Editing a nanobody against the bacterial molecular chaperone Tir

Target, molecular chaperone Tir: MVDKFNLIKGFLNDMEISITKEDKAEELVIVEDEENGIKNLVIDCEAPIVVLEQVIMKVPQNKNTLYKRLLQLNRELVHGAFVVDEAETYIIFRDTLQLENLDRNELEGSIHALTLALSEYGSELLEYV

Starting nanobody: EVQLLESGGGEVQPGGSLRLSCAASGFAFDIYPMSWYRQAPGKQREWVSTIGLGDLTSYAESVKGRFTISRDNAKNTLYLQMSSLRAEDTAVYYCAKLRHLSGPVSESNVDYWGQGTLVTVKP

Structure prediction before any mutation:
């Protein structure tokens, strides 16, 4: 496929996920599906991969108990992982996909994994806020 | 071409207030996180504040409660409202556009820097 970024946008449209912002030069979009917990999800084509990231929450003051729990939860995630940035500012859901041969099923699976993680663990994570 | 032009610096007495502005052009302003950094004479540049996706804000501990970051996407302008200023706040303040949208506060994530505006808090 010559234009993988346009292919991804087509998949998002077919999944009825709203593209709220786009940077064509950097080949990234910001998407939303608020009913399923998708809010400001970044989908960024950085050959040879596609990066999916969404900020989940700010790191709370009682962070060490949360970090241990997130490592345990990561074992249960279908795809991706909960991660923290170097400055310990945000808890982020992050997944990466191979750009070559990317199809709708792989993109949808990564996004569904985020939806499922928020559905299964969102209330527990809010208790740390 | 990305340009970041700071303004609003000057001299102020302790306890005073200033509002810094950063006029931005050449990129999708409302997508990218924007930060303020500062560099006091003889010290390393340090992070002050970031505003990211969904206008999610964060602050260095040294400025929490005294500084407020904001932006006006219609004017492509980033602001830093500074109040209760102290001598330790004296520095050149830099506007920064971040590369990564999920926003660590590391200089390695800064894509472009402004020229800086000097804030002097008199002793």
């Amino acid at each position: 496929m010559v234009d993988k970024f346009n292919l991804i946008k087509g998949f998002l449209n077919d999944m009825e996920i709203s593209i709220t912002k786009e940077d064509k030069a950097e080949e990234l979009v910001i998407v939303e599906d608020e009913e399923n917990g998708i809010k400001n999800l970044v989908i960024d084509c950085e050959a040879p991969i596609v990066v999916l990231e969404q900020v989940i929450m700010k790191v709370p003051q009682n962070k060490n108990t949360l970090y241990k729990r997130l490592l345990q939860l990561n074992r249960e995630l279908v795809h991706g992982a909960f991660v923290v940035d170097e400055a310990e500012t945000y808890i982020i859901f992050r997944d990466t996909l191979q750009l070559e041969n990317l199809d709708r099923n792989e993109l949808e699976g990564s996004i569904h994994a985020l939806t499922l993680a928020l559905s299964e663990y969102g209330s527990e994570l809010l208790e740390y806020v | 071409e990305v340009q970041l032009l700071e303004s609003g610096g000057g001299e102020v007495q302790p306890g005073g207030s200033l509002r810094l502005s950063c006029a931005a052009s050449g990129f999708a302003f409302d997508i990218y996180p924007m930060s303020w950094y500062r560099q006091a004479p003889g010290k390393q540049r340090e992070w002050v504040s970031t505003i990211g996706l969904g206008d999610l804000t964060s602050y260095a501990e040294s400025v929490k409660g005294r500084f407020t970051i904001s932006r006006d996407n219609a004017k492509n302008t980033l602001y830093l409202q500074m109040s209760s200023l102290r001598a330790e706040d004296t520095a050149v303040y830099y506007c920064a556009k971040l590369r990564h949208l999920s926003g660590p506060v590391s200089e390695s994530n800064v894509d472009y820097w402004g020229q800086g505006t000097l804030v002097t808090v008199k002793p």

All structures and binding effects described here are computed predictions, not experimental measurements.

Problem 1. What do the nanobody edits I31L, L53Y and G103Y do to predicted binding?

Solution. It is far weaker, so the starting nanobody remains the parent sequence. Originally, I31 in CDR1 lies against target K21, E22 and D23, L53 in CDR2 meets target I30 and N40, and G103 in CDR3 grazes target D85. The edited nanobody cannot be placed reliably. Crowding by the tyrosines is possible, but no single edit can be blamed.

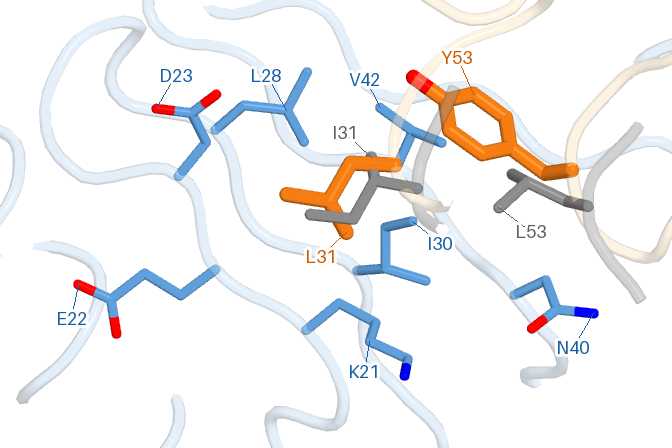
I31L and L53Y are shown near target K21, D23, I30 and N40, with old side chains gray, new ones orange and target residues blue. Dashes in these pictures mark polar contacts in a single prediction; some don't hold up in repeat predictions, and the text doesn't count them.

Problem 2. How does a design with I31A, P104T and V105K fare?

Solution. It is favored by the calculation and becomes the parent sequence. The smaller A31 only brushes target K21, L28 and I30. In CDR3, P104's contact with target D85 goes, and neither T104 nor K105 finds a steady partner. The nanobody shifts, bringing Y32 against target L28, framework W47 against target A87, and T57 into a backbone hydrogen bond with target Y90. The benefit may come from this repositioning.

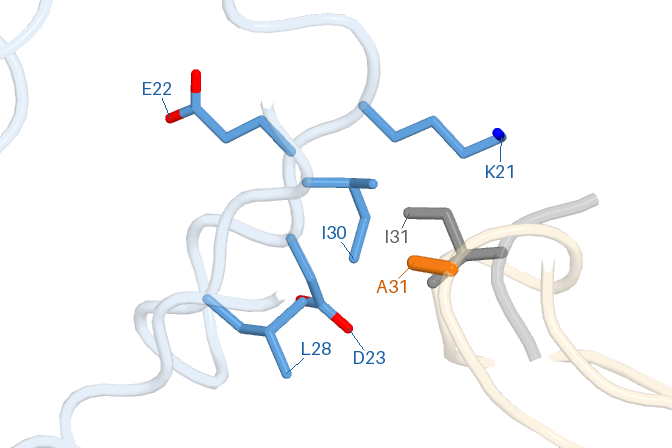
I31A is shown with target K21, E22, D23, L28 and I30.

Problem 3. What follows from L56M alone, in CDR2?

Solution. The edit is predicted to be tolerated, with about the same binding, and is not carried forward. Like leucine, methionine rests against target V55 and Y90, and it adds a backbone hydrogen bond to the latter. This patch appears to accept either hydrophobic side chain.

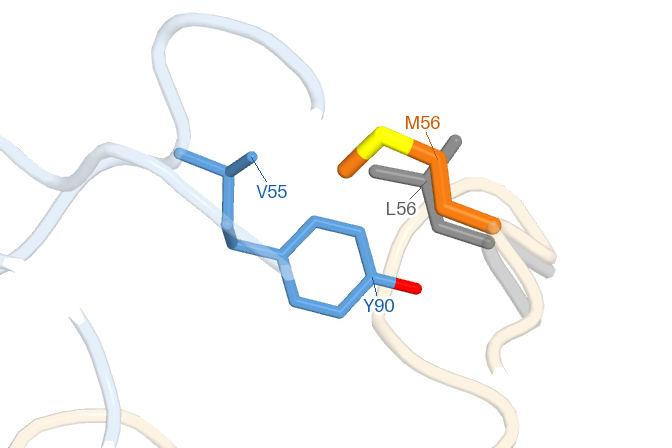
L56M is shown with target V55 and Y90.

Problem 4. What is the effect of combining L56F, L101K and S102Y?

Solution. The combination is predicted to be severely damaging and is dropped. In the parent sequence, L56 covers target V55 and Y90, L101 and S102 make backbone hydrogen bonds to target E53, and the serine also bonds to target E53 and R94. No dependable pose emerges for the design, so a poor fit of the rings or the new charge is only a conjecture.

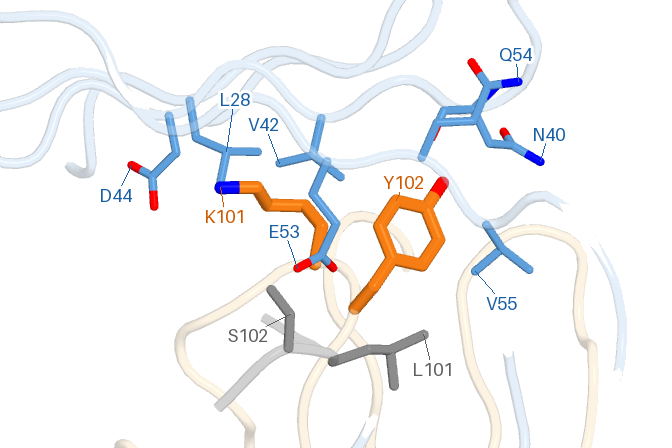
S102Y and L101K are laid onto the parent's pose near target V42, D44, E53 and V55.

Problem 5. How do Y32N, L53S and T104Y compare with the parent sequence?

Solution. Predicted binding is much weaker, and the edits are discarded. N32 keeps the hydrogen bond to target D23 but lacks the ring's packing against D23 and L28. S53 leaves target I30 and scarcely reaches N40, while Y104, like the threonine, has no stable partner. Binder D111 also approaches the similarly charged target E26. Lost packing and repulsion may both contribute.

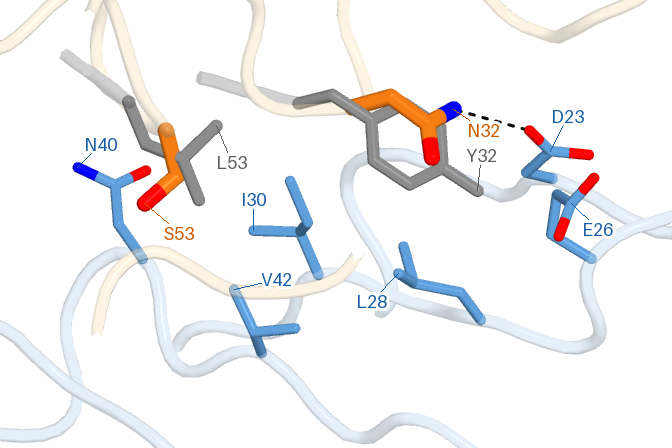
Y32N and L53S are shown with target D23, L28, I30 and N40.

Problem 6. What happens with Y32H and T57A?

Solution. The pair is predicted to boost binding, giving a new parent sequence. H32 preserves the hydrogen bond to target D23 and leans on target E26 instead of D23 and L28. A57 loses threonine's backbone bond to target Y90, but binder D30 regains one to target K21, and binder K97 settles against target E26. A compact polar ring may suit this acidic patch, though neither edit is tested alone.

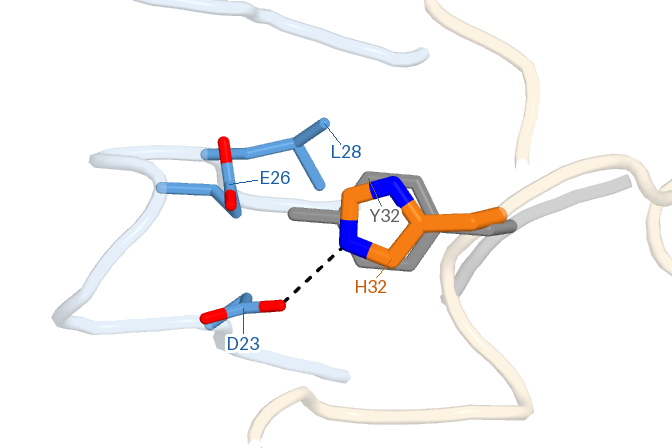
Y32H is shown with target D23, E26 and L28.

Problem 7. How does the calculation treat F27Q and H32K, both in CDR1?

Solution. It disfavors them, and the parent sequence stands. Q27 makes fuller contact with target D23, and K32 exchanges histidine's contacts at target D23 and E26 for a salt bridge with target D44. Meanwhile, the backbone bonds from binder A28 and D30 to target D23 and K21 disappear. The new charge pair seemingly does not repay the loop's lost anchoring.

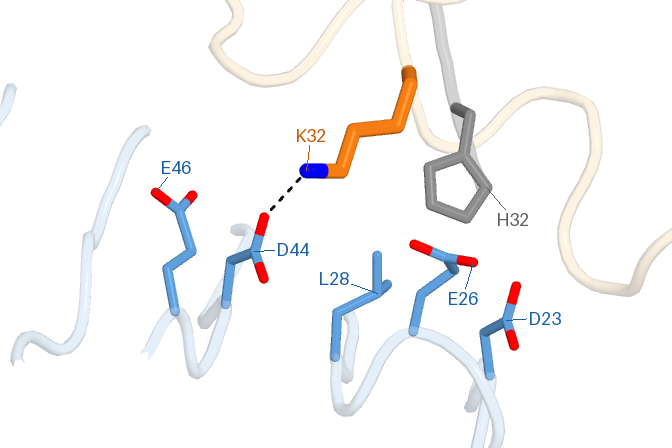
H32K is shown with target D23, E26 and D44.

Problem 8. What do L101Y and S102L do in CDR3?

Solution. They are predicted to diminish binding and are not kept. Y101 retains a backbone bond to target E53 but lies against target V55, Y90 and I92 rather than V42 and E53. L102 touches target E53, D85, I92 and R94, yet loses serine's hydrogen bonds to target E53 and E86. Covering charged groups without supplying polar partners may be costly.

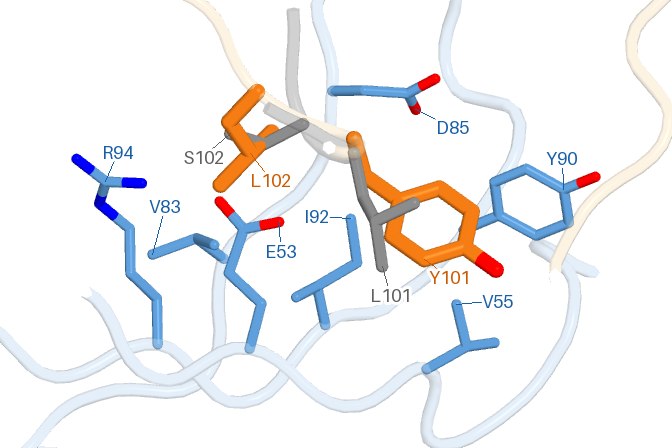
L101Y and S102L are shown with target E53, V55, Y90, I92 and R94.

Problem 9. What is predicted for L53I with T104H?

Solution. Predicted binding is far weaker, leaving the parent sequence unchanged. I53 meets target I30 and N40, where leucine makes only glancing contact nearby. In this parent, however, T104 hydrogen-bonds to target D85 and the backbone of A87, and rests against target Y90. H104 holds none of these contacts, which plausibly outweighs the added packing.

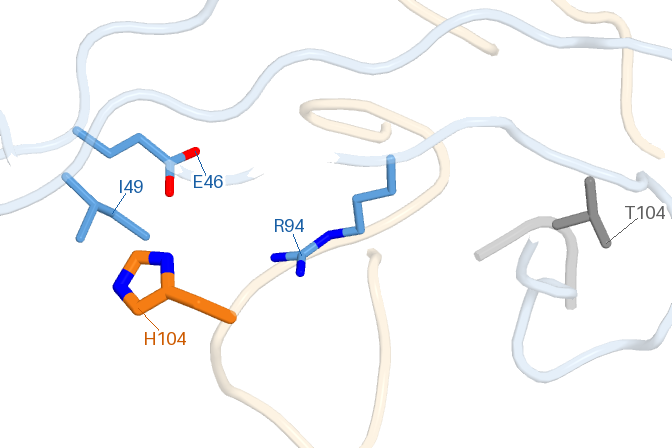
T104H is shown near target E46, I49 and R94, with the old binder laid onto the new pose.

Problem 10. How does a design carrying D30S, H32Y and T104G perform?

Solution. It is strongly disfavored by the calculation and set aside. S30 still touches target K21, but without aspartate's salt bridge or the backbone bond. Y32 keeps the bond to target D23, while G104 loses threonine's hold on target D85, A87 and Y90. The salt bridge from binder K97 to target E26 also goes, so the cost probably reflects several polar losses.

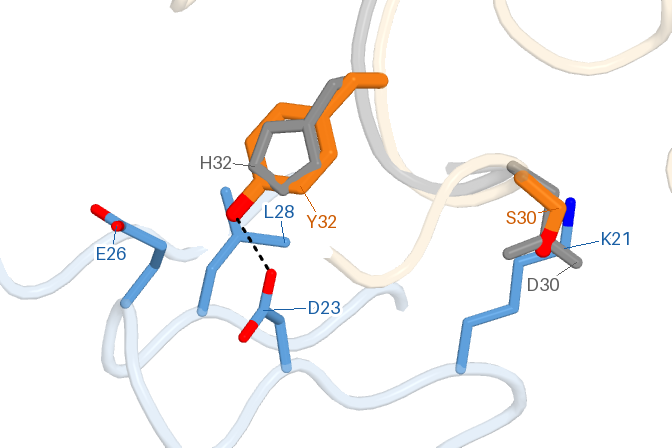
D30S and H32Y are shown with target K21, D23, E26 and L28.

Problem 11. What results from H32L, S102F and G103N?

Solution. These edits are predicted to be highly damaging, and none is retained. Leucine and phenylalanine cannot reproduce the side-chain hydrogen bonds of H32 to target D23 and S102 to target E53. Asparagine adds bulk where glycine skims target E86. The modelled placement is too uncertain to show which change matters.

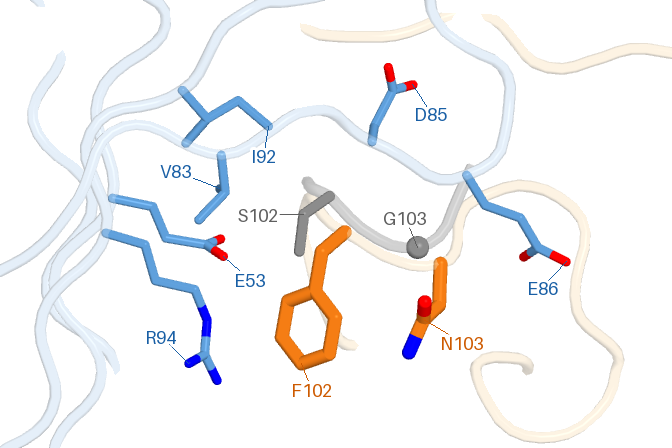
S102F and G103N are shown with target E53, D85, E86 and R94.

Problem 12. How do A57T and L101W affect the design?

Solution. They are predicted to diminish binding greatly, so the parent sequence stays. T57 recovers a backbone bond to target Y90 as binder L56 loses its own. W101 lies against target V55 and Y90, giving up leucine's contacts with target V42 and E53, including a backbone bond to E53. The large ring may pull CDR3 away from that glutamate.

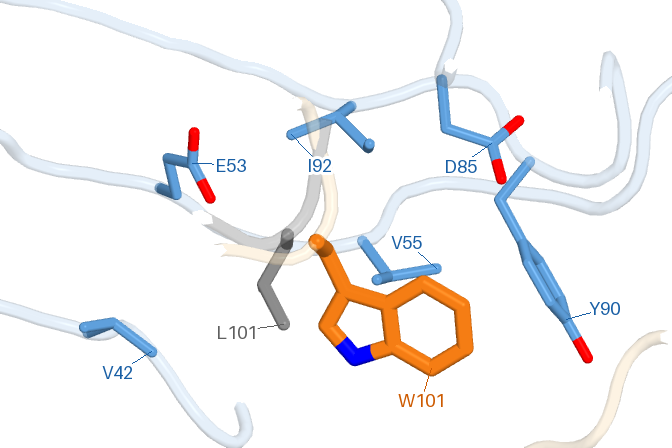
L101W is shown with target V42, E53, V55 and Y90.

Problem 13. What does the single CDR3 edit H100Y do?

Solution. It is predicted to be advantageous and enters the parent sequence. Histidine hydrogen-bonds to target E46 and touches V51. Tyrosine instead bonds to target D44 and spreads across D44, V51 and E53. Its longer, hydroxyl-tipped side chain seems suited to these strands, which mix acidic and hydrophobic residues. In CDR2, L53 regains target I30 and N40, and L56 moves from target K58 to V55.

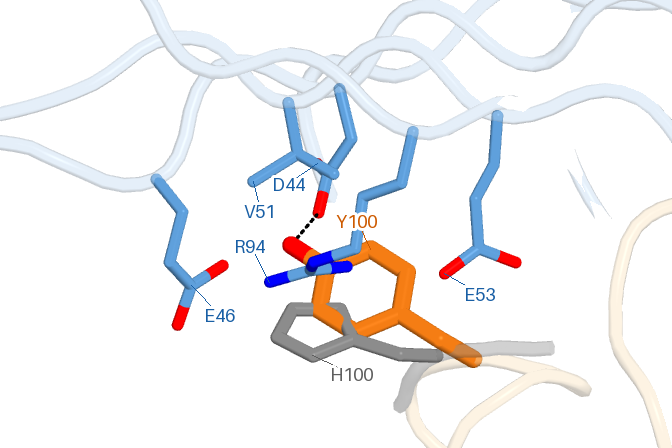
H100Y is shown with target D44, E46, V51 and E53.

Problem 14. What happens when Y100K is paired with S102G?

Solution. Predicted binding is much weaker, and both edits are rejected. Despite its positive charge, K100 only grazes target E46 and loses tyrosine's contacts with target D44, V51 and E53. G102 gives up serine's bonds to target E53. Complementary charge apparently cannot replace well-placed packing and hydrogen bonds here.

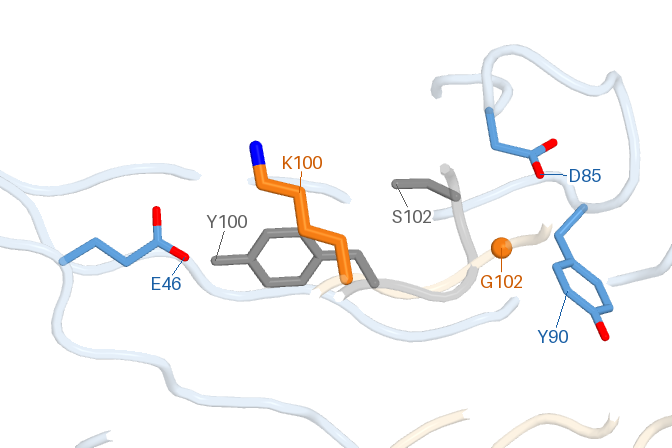
Y100K and S102G are shown near target E46, D85 and Y90, with the old binder laid onto the new pose.

Problem 15. How do A28N, L53Y and K105N fare together?

Solution. The design is disfavored by the calculation and not adopted. N28 in CDR1 keeps alanine's contacts with target D23 and adds a bond to the backbone of target E22. Y53 stays on target I30 while trading N40 for V42, and N105 keeps target E86 but loses A87. With other CDR3 contacts gained, the contacts do not clearly explain the decline.

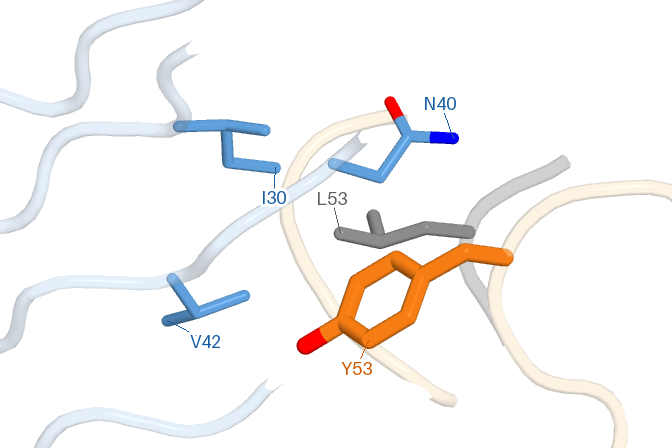
L53Y is shown with target I30, N40 and V42.

Problem 16. What is the outcome of G54L, K97R and S106N?

Solution. The set is predicted to be very damaging, and the parent sequence is kept. L54 in CDR2 and N106 in CDR3 make fuller contact with target N40 and E86, respectively, and R97 preserves the salt bridge to target E26. However, binder Y100 loses its bond to target D44, binder A57 its backbone bond to target Y90, and binder L53 its contact with target N40. The added bulk may displace more useful interactions.

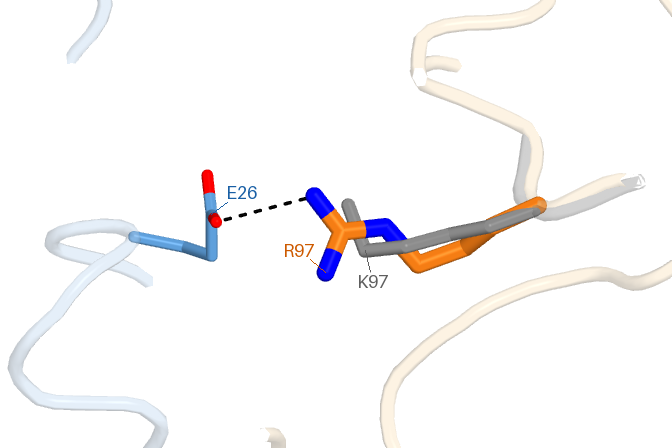
K97R is shown with target E26.

The best design overall is that of Problem 13. It carries I31A, Y32H, T57A, H100Y, P104T and V105K, and its predicted binding is far stronger than that of the starting nanobody.

Final nanobody: EVQLLESGGGEVQPGGSLRLSCAASGFAFDAHPMSWYRQAPGKQREWVSTIGLGDLASYAESVKGRFTISRDNAKNTLYLQMSSLRAEDTAVYYCAKLRYLSGTKSESNVDYWGQGTLVTVKP

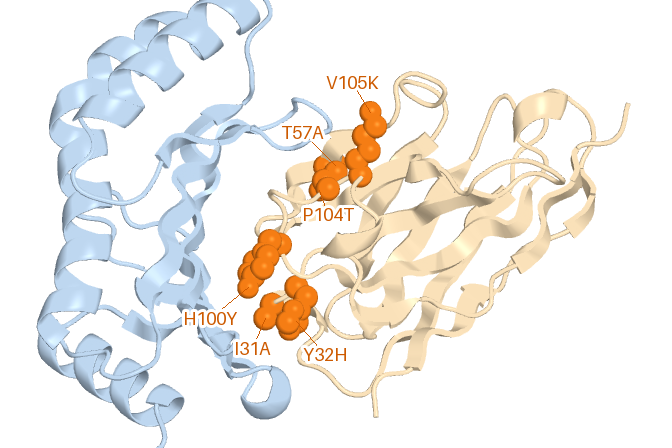
The final complex is shown with the target pale blue, the binder pale orange and side chains that differ from the start as orange spheres.

The predictions favor a binder that meets Tir's acidic residues with well-placed hydrogen bonds and covers nearby hydrophobic patches with moderate bulk. In CDR3, that means tyrosine at 100 over target D44, V51 and E53, the only benefit isolated to one edit. Beside it, leucine at 101 meets target I92, and a small, polar serine at 102 bonds to target E53. Binder K97 and R99 supply positive charges for target E26 and E46, while binder K105 rests on target E86 and A87.

In CDR1, the favored arrangement has a small residue at 31, histidine at 32 bonding to target D23, and backbone bonds from A28 and D30 to target D23 and K21. In CDR2, it has leucine at 53 against target I30 and N40, leucine or methionine at 56 against target V55 and Y90, and a backbone bond from A57 to target Y90.

The calculation disfavors designs that put aromatic rings at binder positions 53 or 101, replace S102, or introduce lysine at 32 or 100. Each of those edits comes with others, so its individual cost remains uncertain.